The starting design was an 82-residue helical minibinder, modelled with its fourth helix lying across a patch of strands, loops and helix on its target, a DUF3127 domain-containing protein from unclassified Candidatus Gastranaerophilales. Every structure here, and the effect of every sequence change, was computed rather than measured.

Target sequence: MAQTVAATPLSIVDSPKTYLNKTVIMKAKFDKFSTLGLDYKPAFKSSDDYISFLIKRDDTTHDIPLSEMKLFLKRDLAEKFIDLKTDDEIEIKGKVFSDALGDAWIDVSELKIIKKAPETKKN

Starting binder: DIARLLNLMEEIIDSAYTASPEELLRMVEEPIRLASGIPAVPQAVINEFERLSRANIEDPEAFEQAAIRSSIRSRNIIKRAQ

Along that fourth helix, the binder's Q65, I68, R69 and I72 covered a largely hydrophobic surface formed by the target's F33, I51, A78 and I82. Around it, salt bridges joined binder E61, R75, K79 and R80 to target K32, D48, D76 and E79, respectively, while E10 reached over from the first helix. Both chains had an arginine at position 75, and the two sat close together.

The first candidate combined E64→N and I72→W. E64 had no lasting contact with the target, whereas I72 nestled among target I51, A78, E79 and I82. Following these swaps, the binder was predicted to bind less tightly. It had no reliable placement on the target, so there were no new contacts to read. Tryptophan may have been too bulky for the space, though E64→N could have contributed.

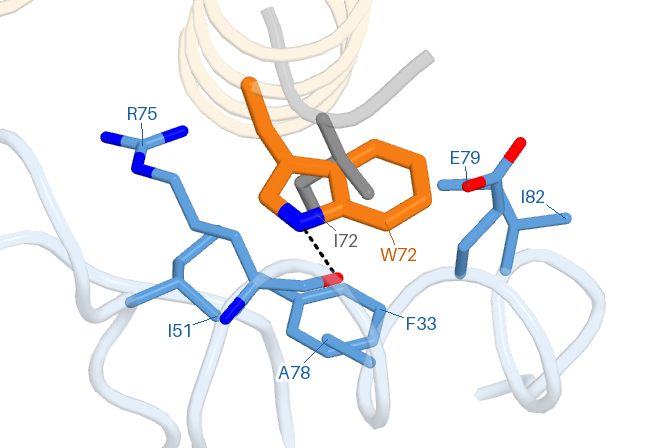
I72→W near target I51, A78, E79 and I82, with the old side chain in gray, the new one in orange and target residues in blue. Each close-up shows one of several predicted models, with close polar atoms joined by dashes; the description keeps to bonds found in a majority of the models.

Back on the starting design, Q65→R came with S71→K. Q65 had rested against target K32 and F33 and hydrogen-bonded to the F33 backbone, while S71 had a hydrogen bond to target R75. This variant behaved as a weaker binder in the prediction, and its position was uncertain. Both swaps put positive charge near positive target residues, so repulsion was a plausible cause.

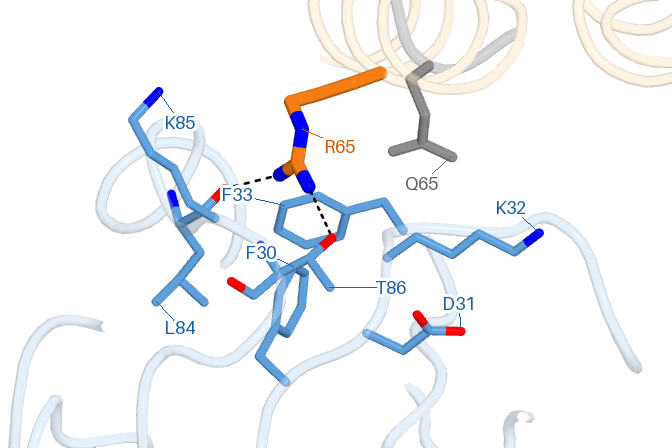
Q65→R beside target K32, F33 and K85.

Next came E61→S and R69→Y. E61 had paired with target K32. R69 had lain against target F33 and I82, close to K85, and donated hydrogen bonds to the backbone of I82 and L84. Predicted binding went down, and the starting design stayed in place. No dependable complex emerged, but losing either the salt bridge or the arginine's charged tip could have been responsible.

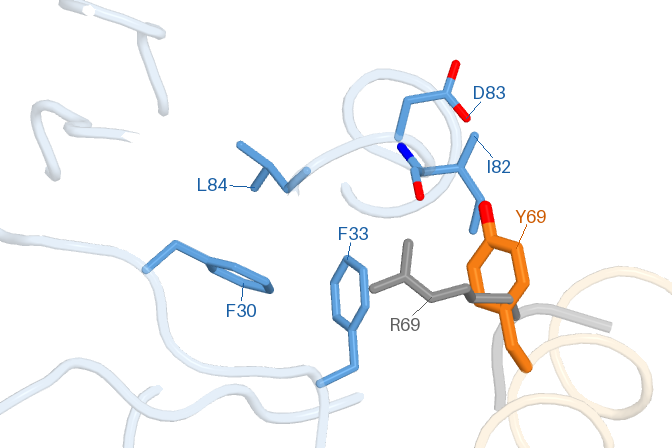
R69→Y, laid onto the earlier design's pose, near target F33, I82 and L84.

D1→S and E10→K changed the binder's N-terminal region. D1 made no steady contact, and E10 formed a salt bridge with target R75. With these swaps, the binder was expected to bind more tightly, and it became the best design so far. S1 remained free, while K10 found different partners, forming a salt bridge with target D48 and a hydrogen bond with S47. Lysine seemed to suit this acidic loop, although neither swap was tested alone.

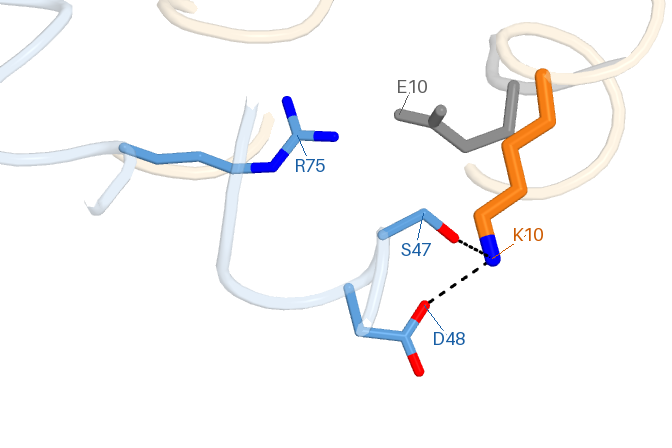
E10→K with target S47, D48 and R75.

On that new background, R69→M alone replaced the arginine that touched target F33 and I82 and bonded to the neighboring backbone. The variant was modelled as a far poorer binder, with no trustworthy placement. Methionine is long and flexible but uncharged, which suggested that hydrophobic contact was not enough here.

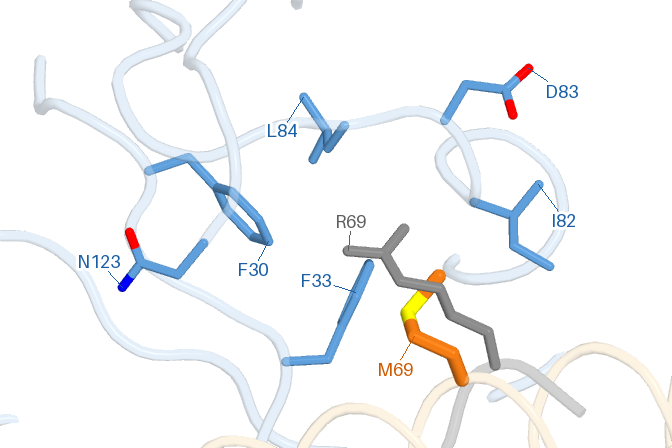
R69→M facing target F33, I82 and L84.

Another candidate carried S71→Y, I72→L and N76→H. S71 now only grazed target R75, I72 sat among target I51, A78, E79 and I82, and N76 hydrogen-bonded to target E79 and the R75 backbone. Computed binding fell sharply, and the arrangement of the complex became unclear. Leucine branches differently from isoleucine, and histidine cannot exactly copy asparagine's hydrogen bonds, so a close fit may have been spoiled. The added tyrosine was also a suspect.

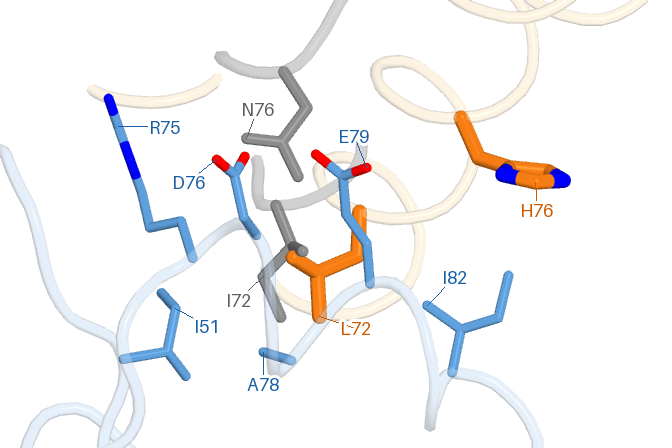
I72→L and N76→H among target I51, R75, E79 and I82.

S71→Y was then paired with R73→V. Both old residues were peripheral, with S71 brushing target R75 and R73 brushing target E79 and I82. After these swaps, the binder was predicted to hold less tightly and could not be placed with confidence. Such light contacts explained little, though tyrosine might have crowded the edge, and valine is less comfortable in a helix than arginine.

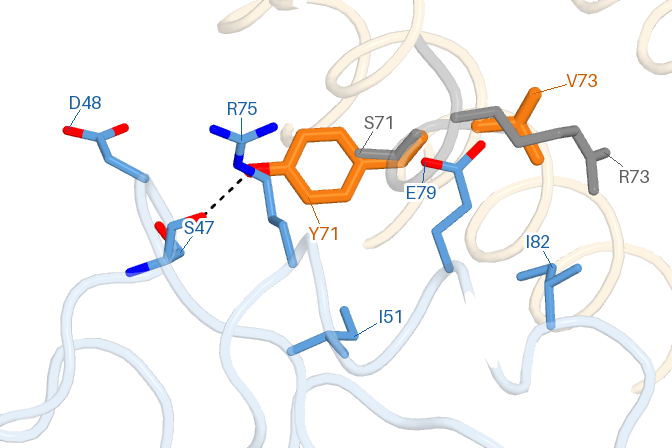
S71→Y and R73→V near target D48, R75, E79 and I82.

I68→T and R80→L altered two kinds of contact: I68 had pressed against target F33, S34 and I51, and R80 had formed a salt bridge with target E79. This variant came out as a badly compromised binder in the prediction, without a settled position. A smaller, more polar threonine probably covered the hydrophobic patch poorly, and leucine could not pair with a glutamate. Either loss might have dominated.

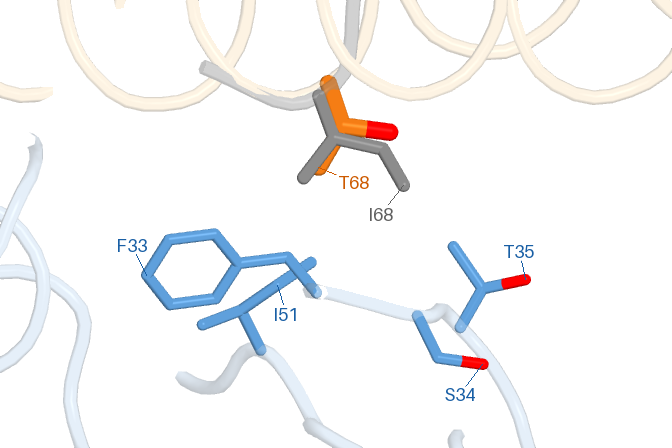
I68→T, superimposed on the earlier design's pose, with target F33, S34 and I51.

E61→K, I68→M and R69→K arrived together. The old residues had engaged target K32, the F33 and I51 patch, and the region around I82, respectively. Predicted binding dropped steeply, leaving no credible view of the new contacts. Reversing the charge next to target K32 probably turned attraction into repulsion, but the candidate could not separate that from the changes in shape.

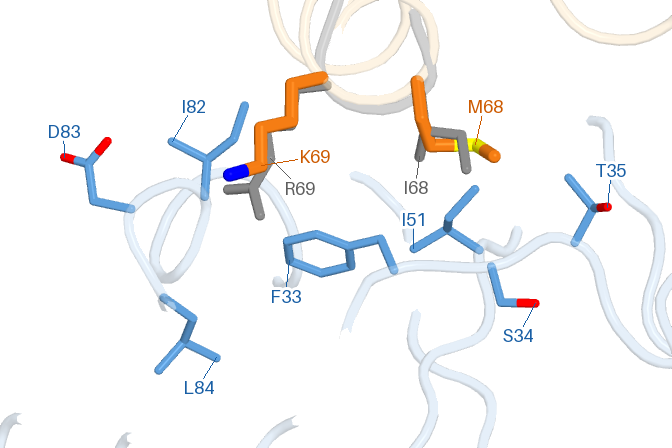
I68→M and R69→K against target F33, I51, I82 and L84.

R69→D and R80→E reversed two charges, one by the backbone of target I82 and L84 and the other paired with target E79. Following these swaps, the binder was expected to bind far less tightly, and its placement was unreliable. Acidic side chains facing backbone oxygens and a glutamate offered a likely explanation.

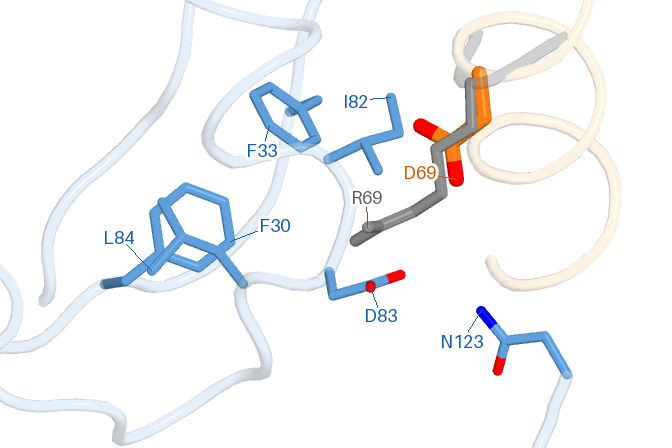
R69→D, laid onto the earlier design's pose, near target F33, I82, D83 and L84.

R69→K was then tried by itself, again replacing the arginine that leaned on target F33 and I82 and bonded to the loop backbone. In the prediction, this variant behaved about the same as the best design so far, and arginine was retained. Lysine still touched F33 and I82 but lacked the backbone hydrogen bonds. Set beside the methionine result, this suggested that a positive charge on a long, flexible chain mattered more than those particular bonds. It also pointed toward E61→K, I68→M or the combination as the trouble when lysine first appeared here.

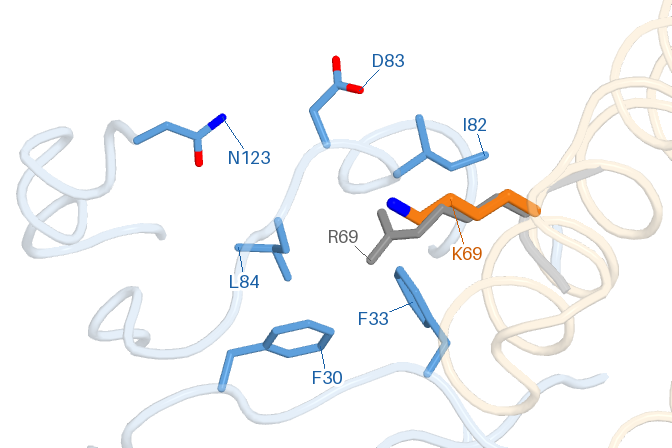
R69→K beside target F33, I82 and L84.

A55→E in the third helix and A66→V in the fourth changed alanines with no regular target contact. Predicted binding went up, and both swaps were carried forward. Neither new residue engaged the target, but binder E61 now packed against target K32, and binder R75 gained a hydrogen bond to the backbone of target D48. A small adjustment of the helices was possible, though the contacts did not establish a cause.

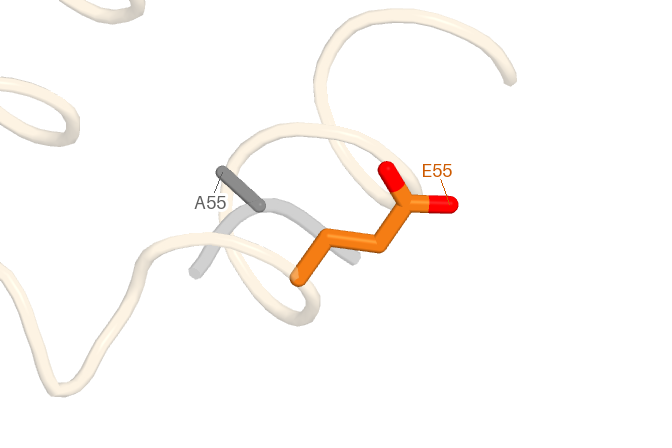
A55→E, with no target residue close enough to be drawn.

R75→L replaced the binder arginine that bonded to the target's D48 backbone and lay against the target's own R75. With this swap, the binder was predicted to bind more tightly, making it the best design so far. Leucine only skimmed target R75, while binder L6 settled against target D48 and binder K10 against target S47. Removing the repulsion between neighboring arginines probably outweighed the lost hydrogen bond, and may have let the first helix approach.

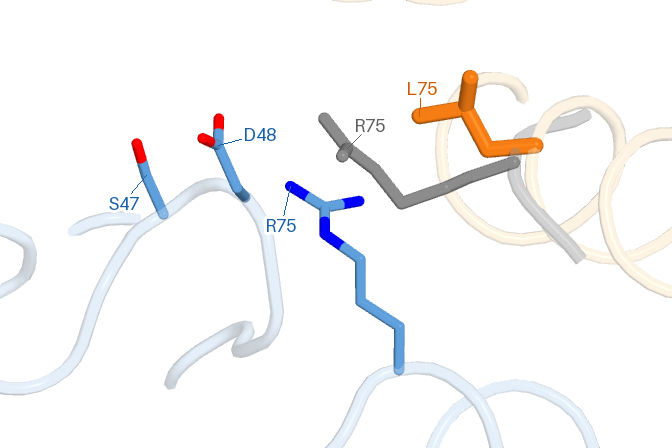
Binder R75→L near target S47, D48 and R75.

The next candidate added E64→L and R80→F. E64 had made glancing contact with target K32, and R80 still paired with target E79. It was modelled as a much weaker binder, with no clear docking position. As in the other candidates that replaced R80, the lost salt bridge was a reasonable suspect, but a second swap again clouded the comparison.

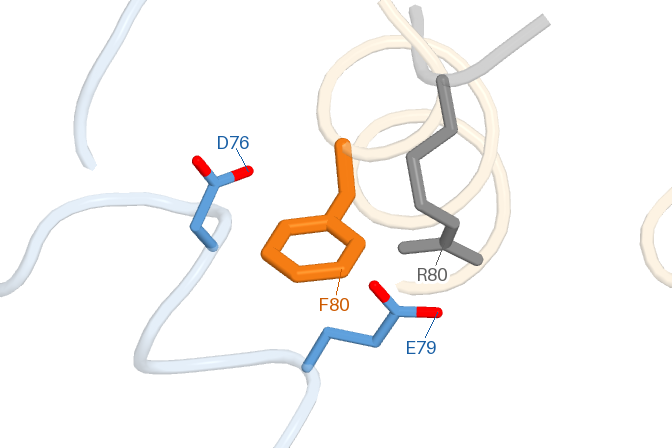
R80→F, overlaid on the earlier design's pose, with target D76 and E79.

L6→Q, R69→W and N76→V spanned the interface. L6 had touched target D48, R69 had engaged target F33, I82 and L84, and N76 had hydrogen-bonded to target R75 and E79. Computed binding went far down, and no convincing complex formed. Tryptophan lacks arginine's charge and valine's side chain cannot hydrogen-bond, so several losses may have added up.

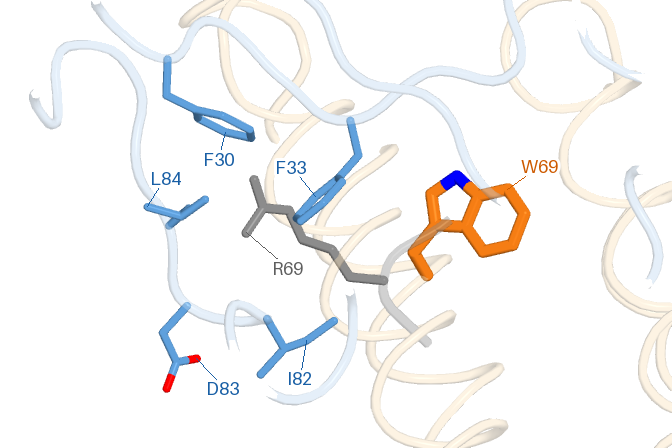
R69→W, laid onto the earlier design's pose, by target F33, I82 and L84.

R69→Y returned as a single swap, at the position that met target F33 and the I82 and L84 backbone. Afterward, the binder was predicted to bind far less tightly, and its location on the target was uncertain. An aromatic ring might look like a natural partner for F33, but this site apparently preferred a flexible, positive side chain.

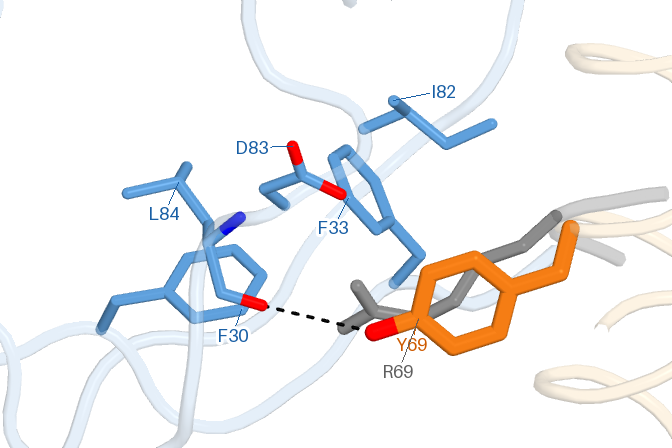
R69→Y alongside target F30, F33, I82 and L84.

I2→S in the first helix and S53→A in the third involved residues with no stable target contacts. This variant behaved as an improved binder in the prediction, and both swaps were kept. The new residues stayed off the interface, and binder S71 lost a hydrogen bond to target R75, so the contacts did not explain the gain. Alanine's preference for helices may have helped the fold.

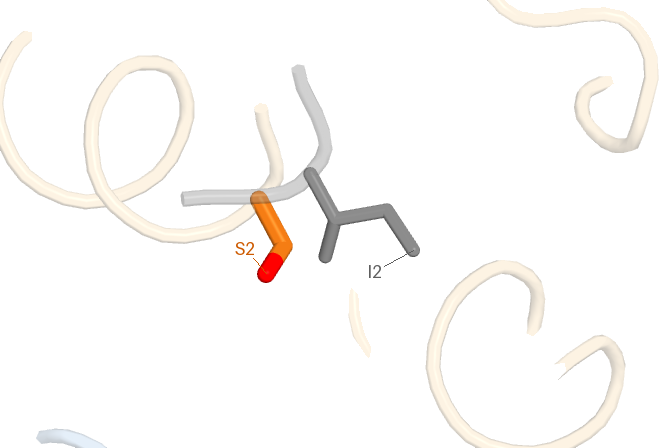
I2→S, with no target residue near enough to show.

I32→V in the second helix, E58→H in a loop and S74→L in the fourth helix replaced residues that made no persistent contact with the target. Predicted binding went up, and the three swaps were retained. None of the replacements engaged the target either. They might have altered how the binder's helices packed together, but no single swap could be credited.

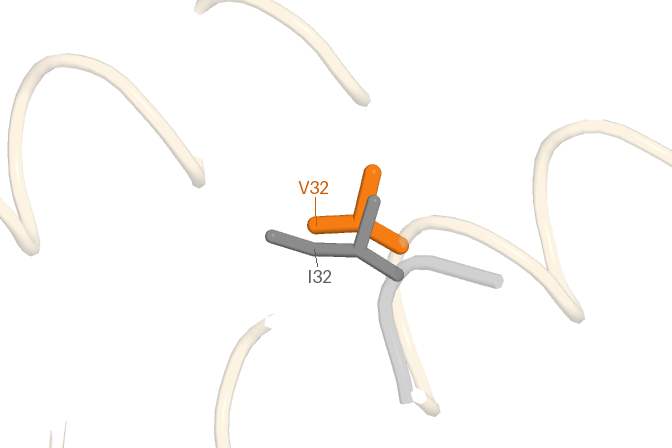
I32→V, with no target residue within drawing range.

That candidate was the best overall, with a confidently modelled interface and far better predicted binding than the start. It carried D1→S, I2→S, E10→K, I32→V, S53→A, A55→E, E58→H, A66→V, S74→L and R75→L.

Final binder: SSARLLNLMKEIIDSAYTASPEELLRMVEEPVRLASGIPAVPQAVINEFERLARENIHDPEAFEQVAIRSSIRLLNIIKRAQ

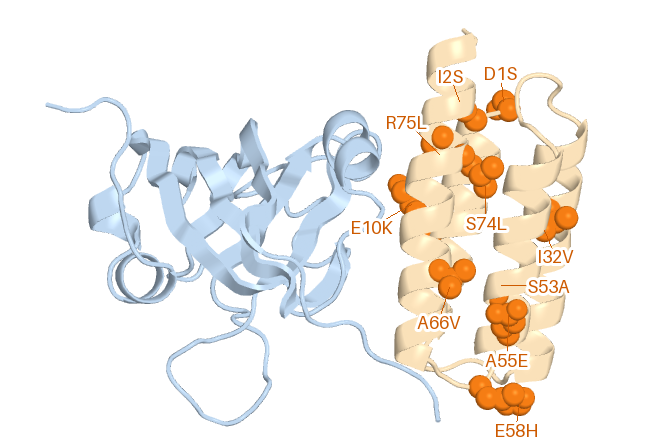
The whole final complex, with the target in pale blue, the binder in pale orange and side chains that differ from the start as orange spheres.

For this target, the predictions favored a helix that set isoleucines at binder positions 68 and 72 against the target's F33, I51, A78 and I82. Binder Q65 and N76 supplied hydrogen bonds to the target backbone, and E61, K79 and R80 met opposite charges at target K32, D76 and E79. Support for those residues came from the modelled contacts and, except for the untested K79, from combined swaps.

Single swaps gave clearer guidance. Binder position 69 favored a long, positive side chain, either arginine or lysine, over methionine or tyrosine, and position 75 favored leucine over an arginine facing the target's R75. The preferred designs also placed L6 and K10 by target D48 and included changes away from the interface. The predictions argued against removing the charge at position 69 and, less conclusively, against reshaping the central isoleucines, giving up the N76 hydrogen bonds or the R80 salt bridge, and adding positive charge beside target K32.